# Minibinder variants against a YecA family protein

Target sequence (YecA family protein): MSHAPLSDADYQRLAATLARFRAQGAMSLETLDGFFTALVCGPEPLRPTEALPLILGEAFDDDDAFHTEKQLEQFVSLLMGHWLDIAHTLAAGQPFQPWLDEDDSGAVHGNAWAEGFCTGMELLNDDWAALFDDEAEAQALVPIMALAFEHHPDPEMRPYLDAADPAQREAWLAGLSPSVGAIHRFFAAQRERIAAELAEAEAEDTPPASSRPARAPGKKPRRR

Starting minibinder (63 residues): MNIDDLSPKGRAEYLKKYFKFFREDERKLVKEAKEKAKDPENKFVKFLSKLEDKEVKKIYYGE

In the starting model, binder helix 1 lay along a largely hydrophobic target surface around Phe132, Met145, Phe149 and Met157, with the binder's N-terminal loop beside target Pro159 and Tyr160. Helix 2 crossed target Pro53, Leu54 and Glu122. Helix 3 ran from target Phe60 and Leu72 to the loop containing Pro45 and Leu46.

All structures here were modelled, and every gain, loss or lack of change is a computational estimate rather than a measurement. Each variant was built on and compared with the current lead, initially the starting design.

## 1. Positions 18, 56 and 60

Mutating tyrosine 18 to leucine, valine 56 to tryptophan and tyrosine 60 to phenylalanine gave a predicted gain, and this variant became the current lead. Leu18 lost a hydrogen bond to the target backbone but kept its hydrophobic neighbours and added target Pro159. Trp56 reached target Pro48 and Met80, where valine had no stable partner. Phe60 exchanged a hydrogen bond to target Leu46 for contact with Pro48, Met80 and Trp83. Greater nonpolar burial may explain the gain, though no mutation was isolated.

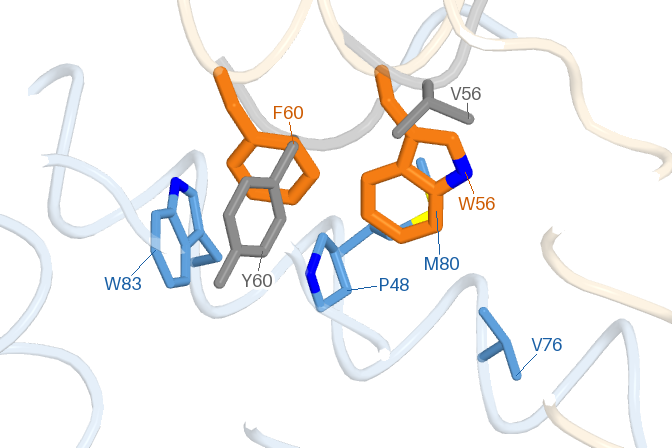
Tyrosine 60 to phenylalanine and valine 56 to tryptophan near target Pro48, Met80 and Trp83, with the old binder overlaid on the new pose (old side chains gray, new orange, target blue). In every panel, a dashed line is a polar contact in that particular model; only those that persist from model to model count as bonds in the text.

## 2. Position 16

Lysine 16 to glutamate left predicted binding essentially unchanged and was not kept. A salt bridge with target Asp133 became a like-charge pairing, while contact with Phe132 remained. The bridge probably contributed little, as is common for ion pairs exposed to water.

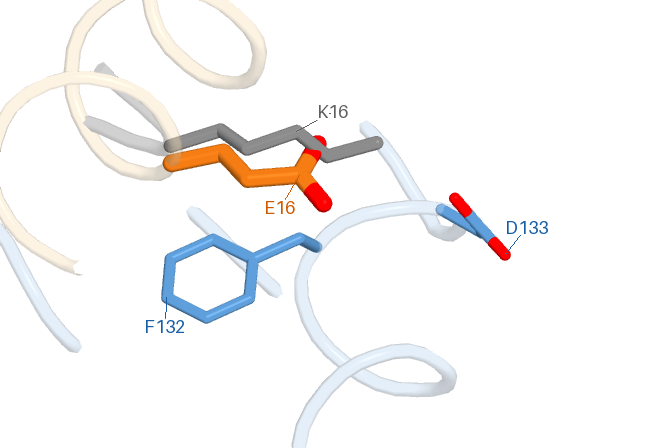
Lysine 16 to glutamate beside target Phe132 and Asp133.

## 3. Positions 21, 47 and 56

Phenylalanine 21 to histidine, phenylalanine 47 to valine and tryptophan 56 to isoleucine were together neutral in the calculation, so the lead stood. His21 still met target Met157, and Val47 still reached target Leu72, Glu73 and Val76. Ile56 traded target Pro48 and Met80 for Arg47 and Trp83. Smaller side chains apparently sufficed.

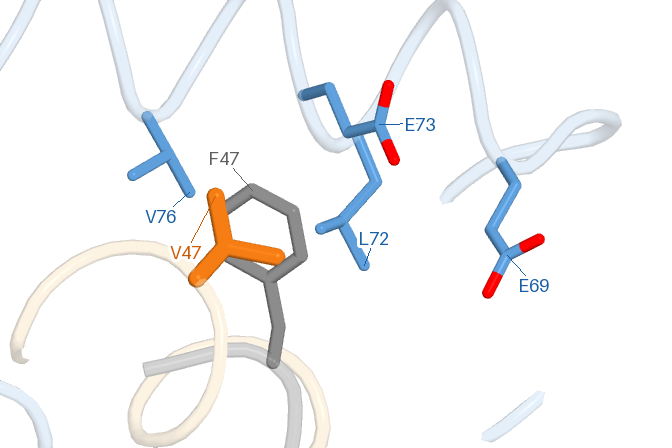
Phenylalanine 47 to valine against target Leu72, Glu73 and Val76.

## 4. Position 44

Phenylalanine 44 to valine made no appreciable predicted difference and was set aside. The ring had sat among target Leu52, Leu56, Phe60, Phe66, Leu72, Phe75 and Val76, of which valine retained only Phe60 and Leu72. New contacts elsewhere, including a hydrogen bond from binder Asn42 to target Asp61, may have compensated.

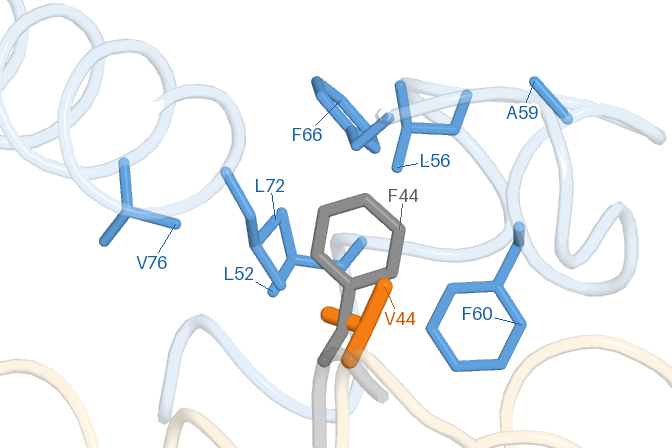
Phenylalanine 44 to valine among target Leu52, Phe60, Phe66 and Leu72.

## 5. Position 2

With asparagine 2 to methionine, predicted binding held steady and the lead was unchanged. Both side chains rested against target Tyr160, and the more hydrophobic one found no additional partner.

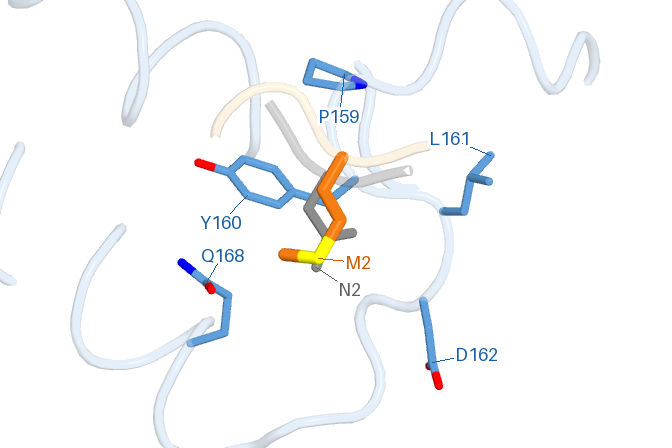
Asparagine 2 to methionine near target Pro159, Tyr160 and Leu161.

## 6. Positions 3, 18 and 30

Isoleucine 3 to threonine, leucine 18 to arginine and valine 30 to isoleucine produced a large predicted loss and were dropped. Thr3 lost the backbone hydrogen bond to target Pro159, and binder residues 2 to 4 let go of target Tyr160. Arg18 gained hydrogen bonds to the target backbone but left Met145 and Pro159. Ile30 kept valine's partners. A loosened N-terminal loop or a charge in a hydrophobic patch could be responsible, but the effects were not separated.

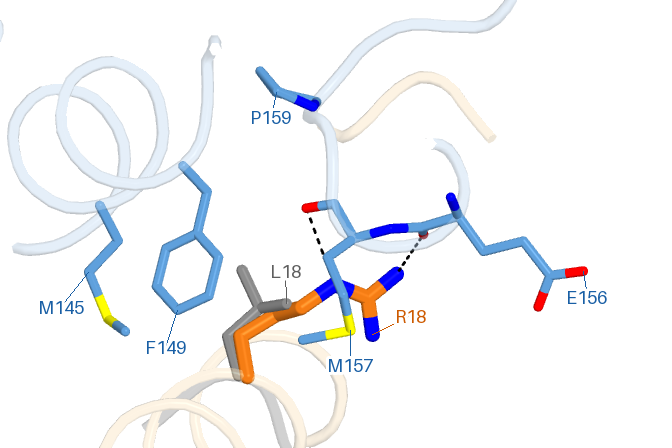
Leucine 18 to arginine near target Met145, Phe149, Glu156 and Met157.

## 7. Positions 1, 23 and 55

Methionine 1 to lysine, arginine 23 to asparagine and glutamate 55 to tryptophan were neither favored nor disfavored by the calculation as a set, and were not retained. Position 1 stayed peripheral. Asn23 gave up salt bridges to target Glu122 and Asp126. Trp55 left target Met1 for Met80, which binder Trp56 no longer reached. These changes may have offset one another.

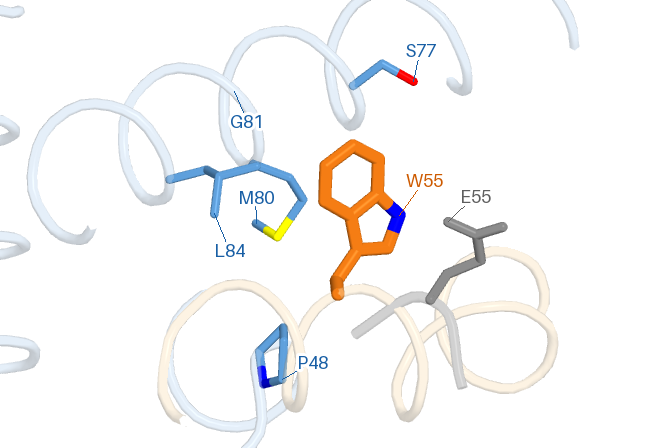
Glutamate 55 to tryptophan near target Met80 and Leu84, with the old binder overlaid on the new pose.

## 8. Position 53

Aspartate 53 to proline had little predicted effect, leaving the lead in place. Neither residue made lasting contact with the target. Proline often disrupts helices, but no net cost appeared at this point in helix 3.

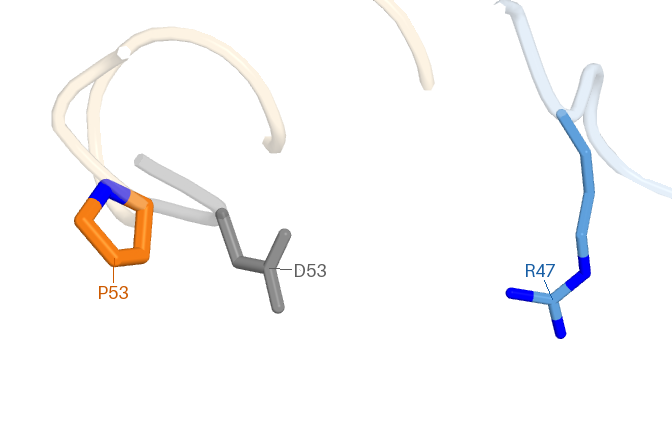
Aspartate 53 to proline near target Arg47.

## 9. Position 44

Phenylalanine 44 to isoleucine was predicted to be neutral and was not adopted. Like valine, isoleucine touched only target Phe60 and Leu72, and binder Asn42 again bonded to target Asp61. Filling this pocket with a ring therefore seemed unnecessary.

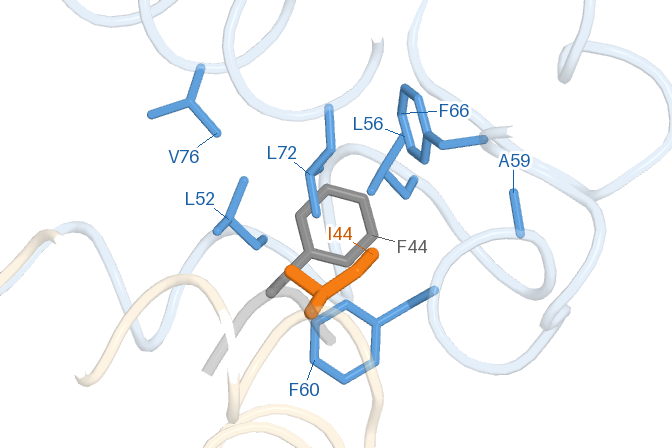
Phenylalanine 44 to isoleucine among target Leu52, Phe60, Phe66 and Leu72.

## 10. Position 22

Phenylalanine 22 to glycine was predicted to improve binding and became part of the current lead. The ring's contacts with target Cys118 and Phe149 gave way to a hydrogen bond from the glycine backbone to target His152. Binder Arg23 now lay against target Phe149 and bonded to the backbone of Glu115. Removing bulk at the end of helix 1 probably let the adjoining loop settle closer, perhaps aided by glycine's flexibility.

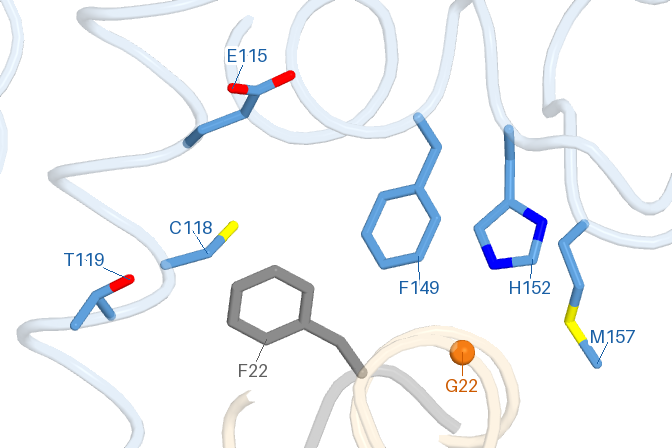
Phenylalanine 22 to glycine near target Glu115, Cys118, Phe149 and His152.

## 11. Positions 55, 56 and 60

After glutamate 55 to tryptophan, tryptophan 56 to valine and phenylalanine 60 to tyrosine, predicted binding was stronger, making this the current lead. Trp55 took over target Met80 and Leu84 from position 56, where valine only grazed the surface. Tyr60 hydrogen-bonded to the backbone of target Leu39 and Leu46 while staying against Trp83. Binder Glu52 also gained a salt bridge to target Arg47.

Trp55 had appeared in neutral variant 7, and the other mutations restored starting residues, so the benefit probably depended on the combination.

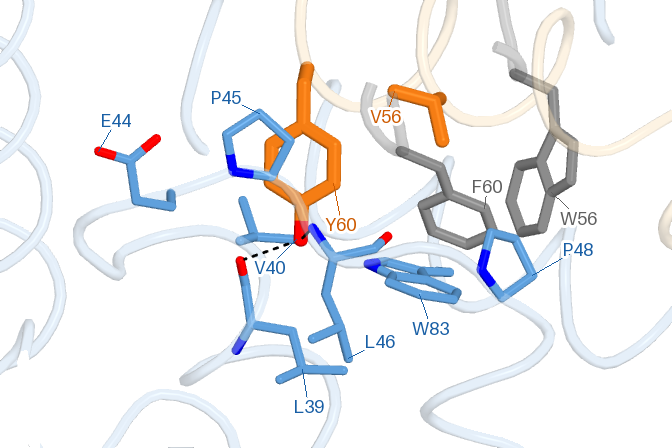
Phenylalanine 60 to tyrosine and tryptophan 56 to valine near target Leu39, Leu46 and Trp83, with the old binder overlaid on the new pose.

## 12. Position 52

Glutamate 52 to aspartate brought no clear predicted change, and glutamate stayed. The shorter acid preserved the salt bridge to target Arg47 and the hydrogen bonds to Thr49, suggesting that either length could serve.

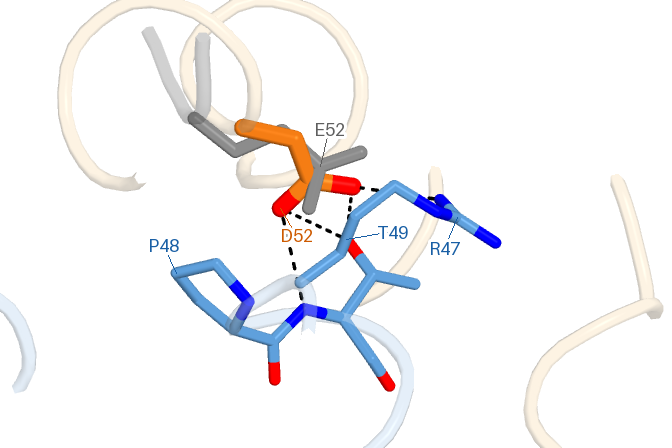
Glutamate 52 to aspartate beside target Arg47, Pro48 and Thr49.

## 13. Positions 30, 36 and 56

Valine 30 to isoleucine, lysine 36 to isoleucine and valine 56 to aspartate were strongly disfavored by the calculation and were discarded. Ile30 still met target Leu54, Glu122 and Leu123. Ile36 lost the salt bridge to target Asp61 and contact with Pro53. Asp56 placed a charge beside nonpolar target Pro48. Either charge change could have been costly. Ile30 also remained suspect despite its unchanged partners, since it had featured in variant 6 too.

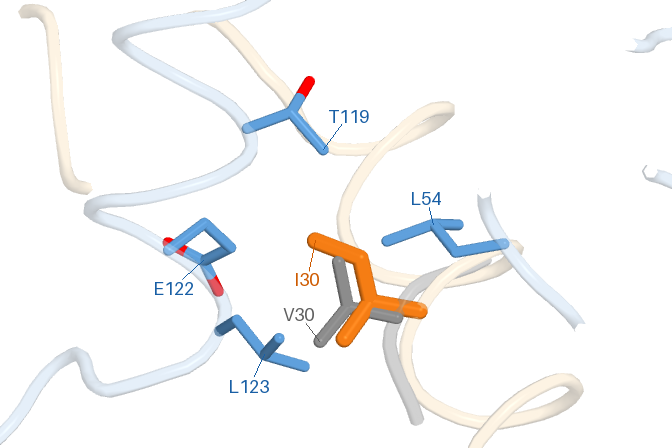
Valine 30 to isoleucine among target Leu54, Glu122 and Leu123.

## 14. Positions 11, 47 and 55

Combining arginine 11 to lysine, phenylalanine 47 to leucine and tryptophan 55 to isoleucine left predicted binding about level, and the lead was retained. Lys11 lost a hydrogen bond to target Gln139, Leu47 no longer reached target Leu72, and Ile55 kept target Met80 while exchanging Leu84 for Pro48. Each mutation preserved charge or hydrophobicity, which may explain the tolerance.

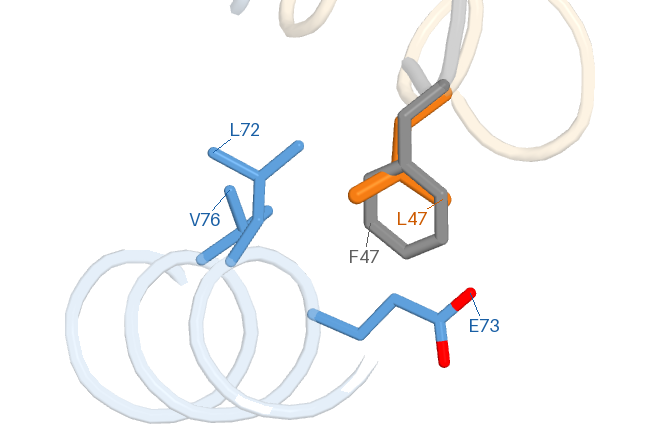
Phenylalanine 47 to leucine near target Leu72, Glu73 and Val76.

## 15. Positions 11, 44 and 58

Arginine 11 to lysine, phenylalanine 44 to valine and lysine 58 to leucine gave neither a predicted gain nor a loss and were not carried forward. Lys11 again touched target Gln139 without a hydrogen bond. Val44 held target Leu52, Phe60 and Leu72, while Leu58 only brushed target Met1 and Leu84. The surrendered contacts appeared dispensable.

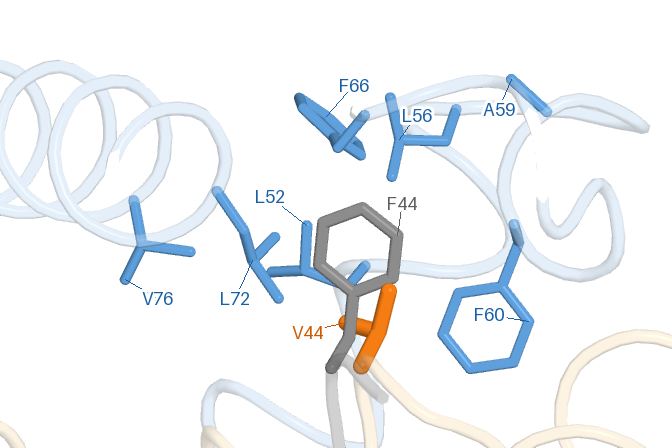
Phenylalanine 44 to valine among target Leu52, Leu56, Phe60 and Leu72.

## Final design

Variant 11 was the best overall: MNIDDLSPKGRAEYLKKLFKFGREDERKLVKEAKEKAKDPENKFVKFLSKLEDKWVKKIYYGE

It differed from the start by tyrosine 18 to leucine, phenylalanine 22 to glycine and glutamate 55 to tryptophan. Its predicted binding was much stronger than the start's, and its interface was modelled with confidence.

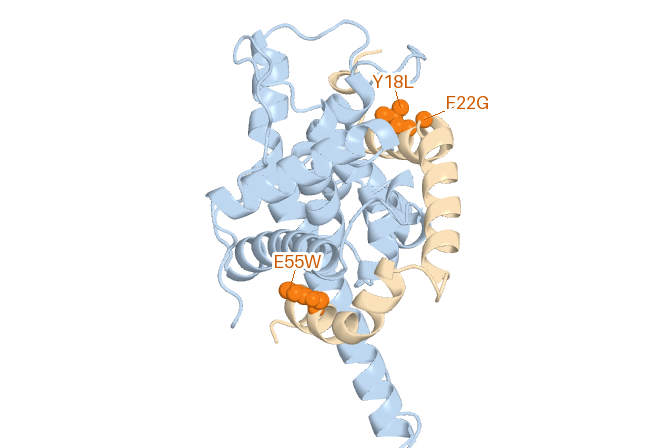
The final complex, with the target pale blue, the binder pale orange and side chains that differ from the start as orange spheres.

## What the predictions favored

Along binder helix 1, the predictions favored designs with leucine at 18, against target Met145, Phe149 and Met157. Glycine at 22, beside target His152, was the only gain traced to a single mutation. Every lead also kept Ile3 bonded to the backbone of target Pro159, along with Val30 and Lys36 in helix 2.

On helix 3, the favored arrangement combined a hydrophobic residue at 55 over target Met80, valine at 56, an acid at 52 facing target Arg47, and tyrosine at 60 bonding to the target backbone. Binder positions 44 and 47 accepted aliphatic side chains in place of rings.

The combinations to avoid were Thr3 with Arg18 and Ile30, and Ile30 with Ile36 and Asp56. Although no single cause was isolated, each put a charge near nonpolar target surface, removed a polar anchor and enlarged binder position 30.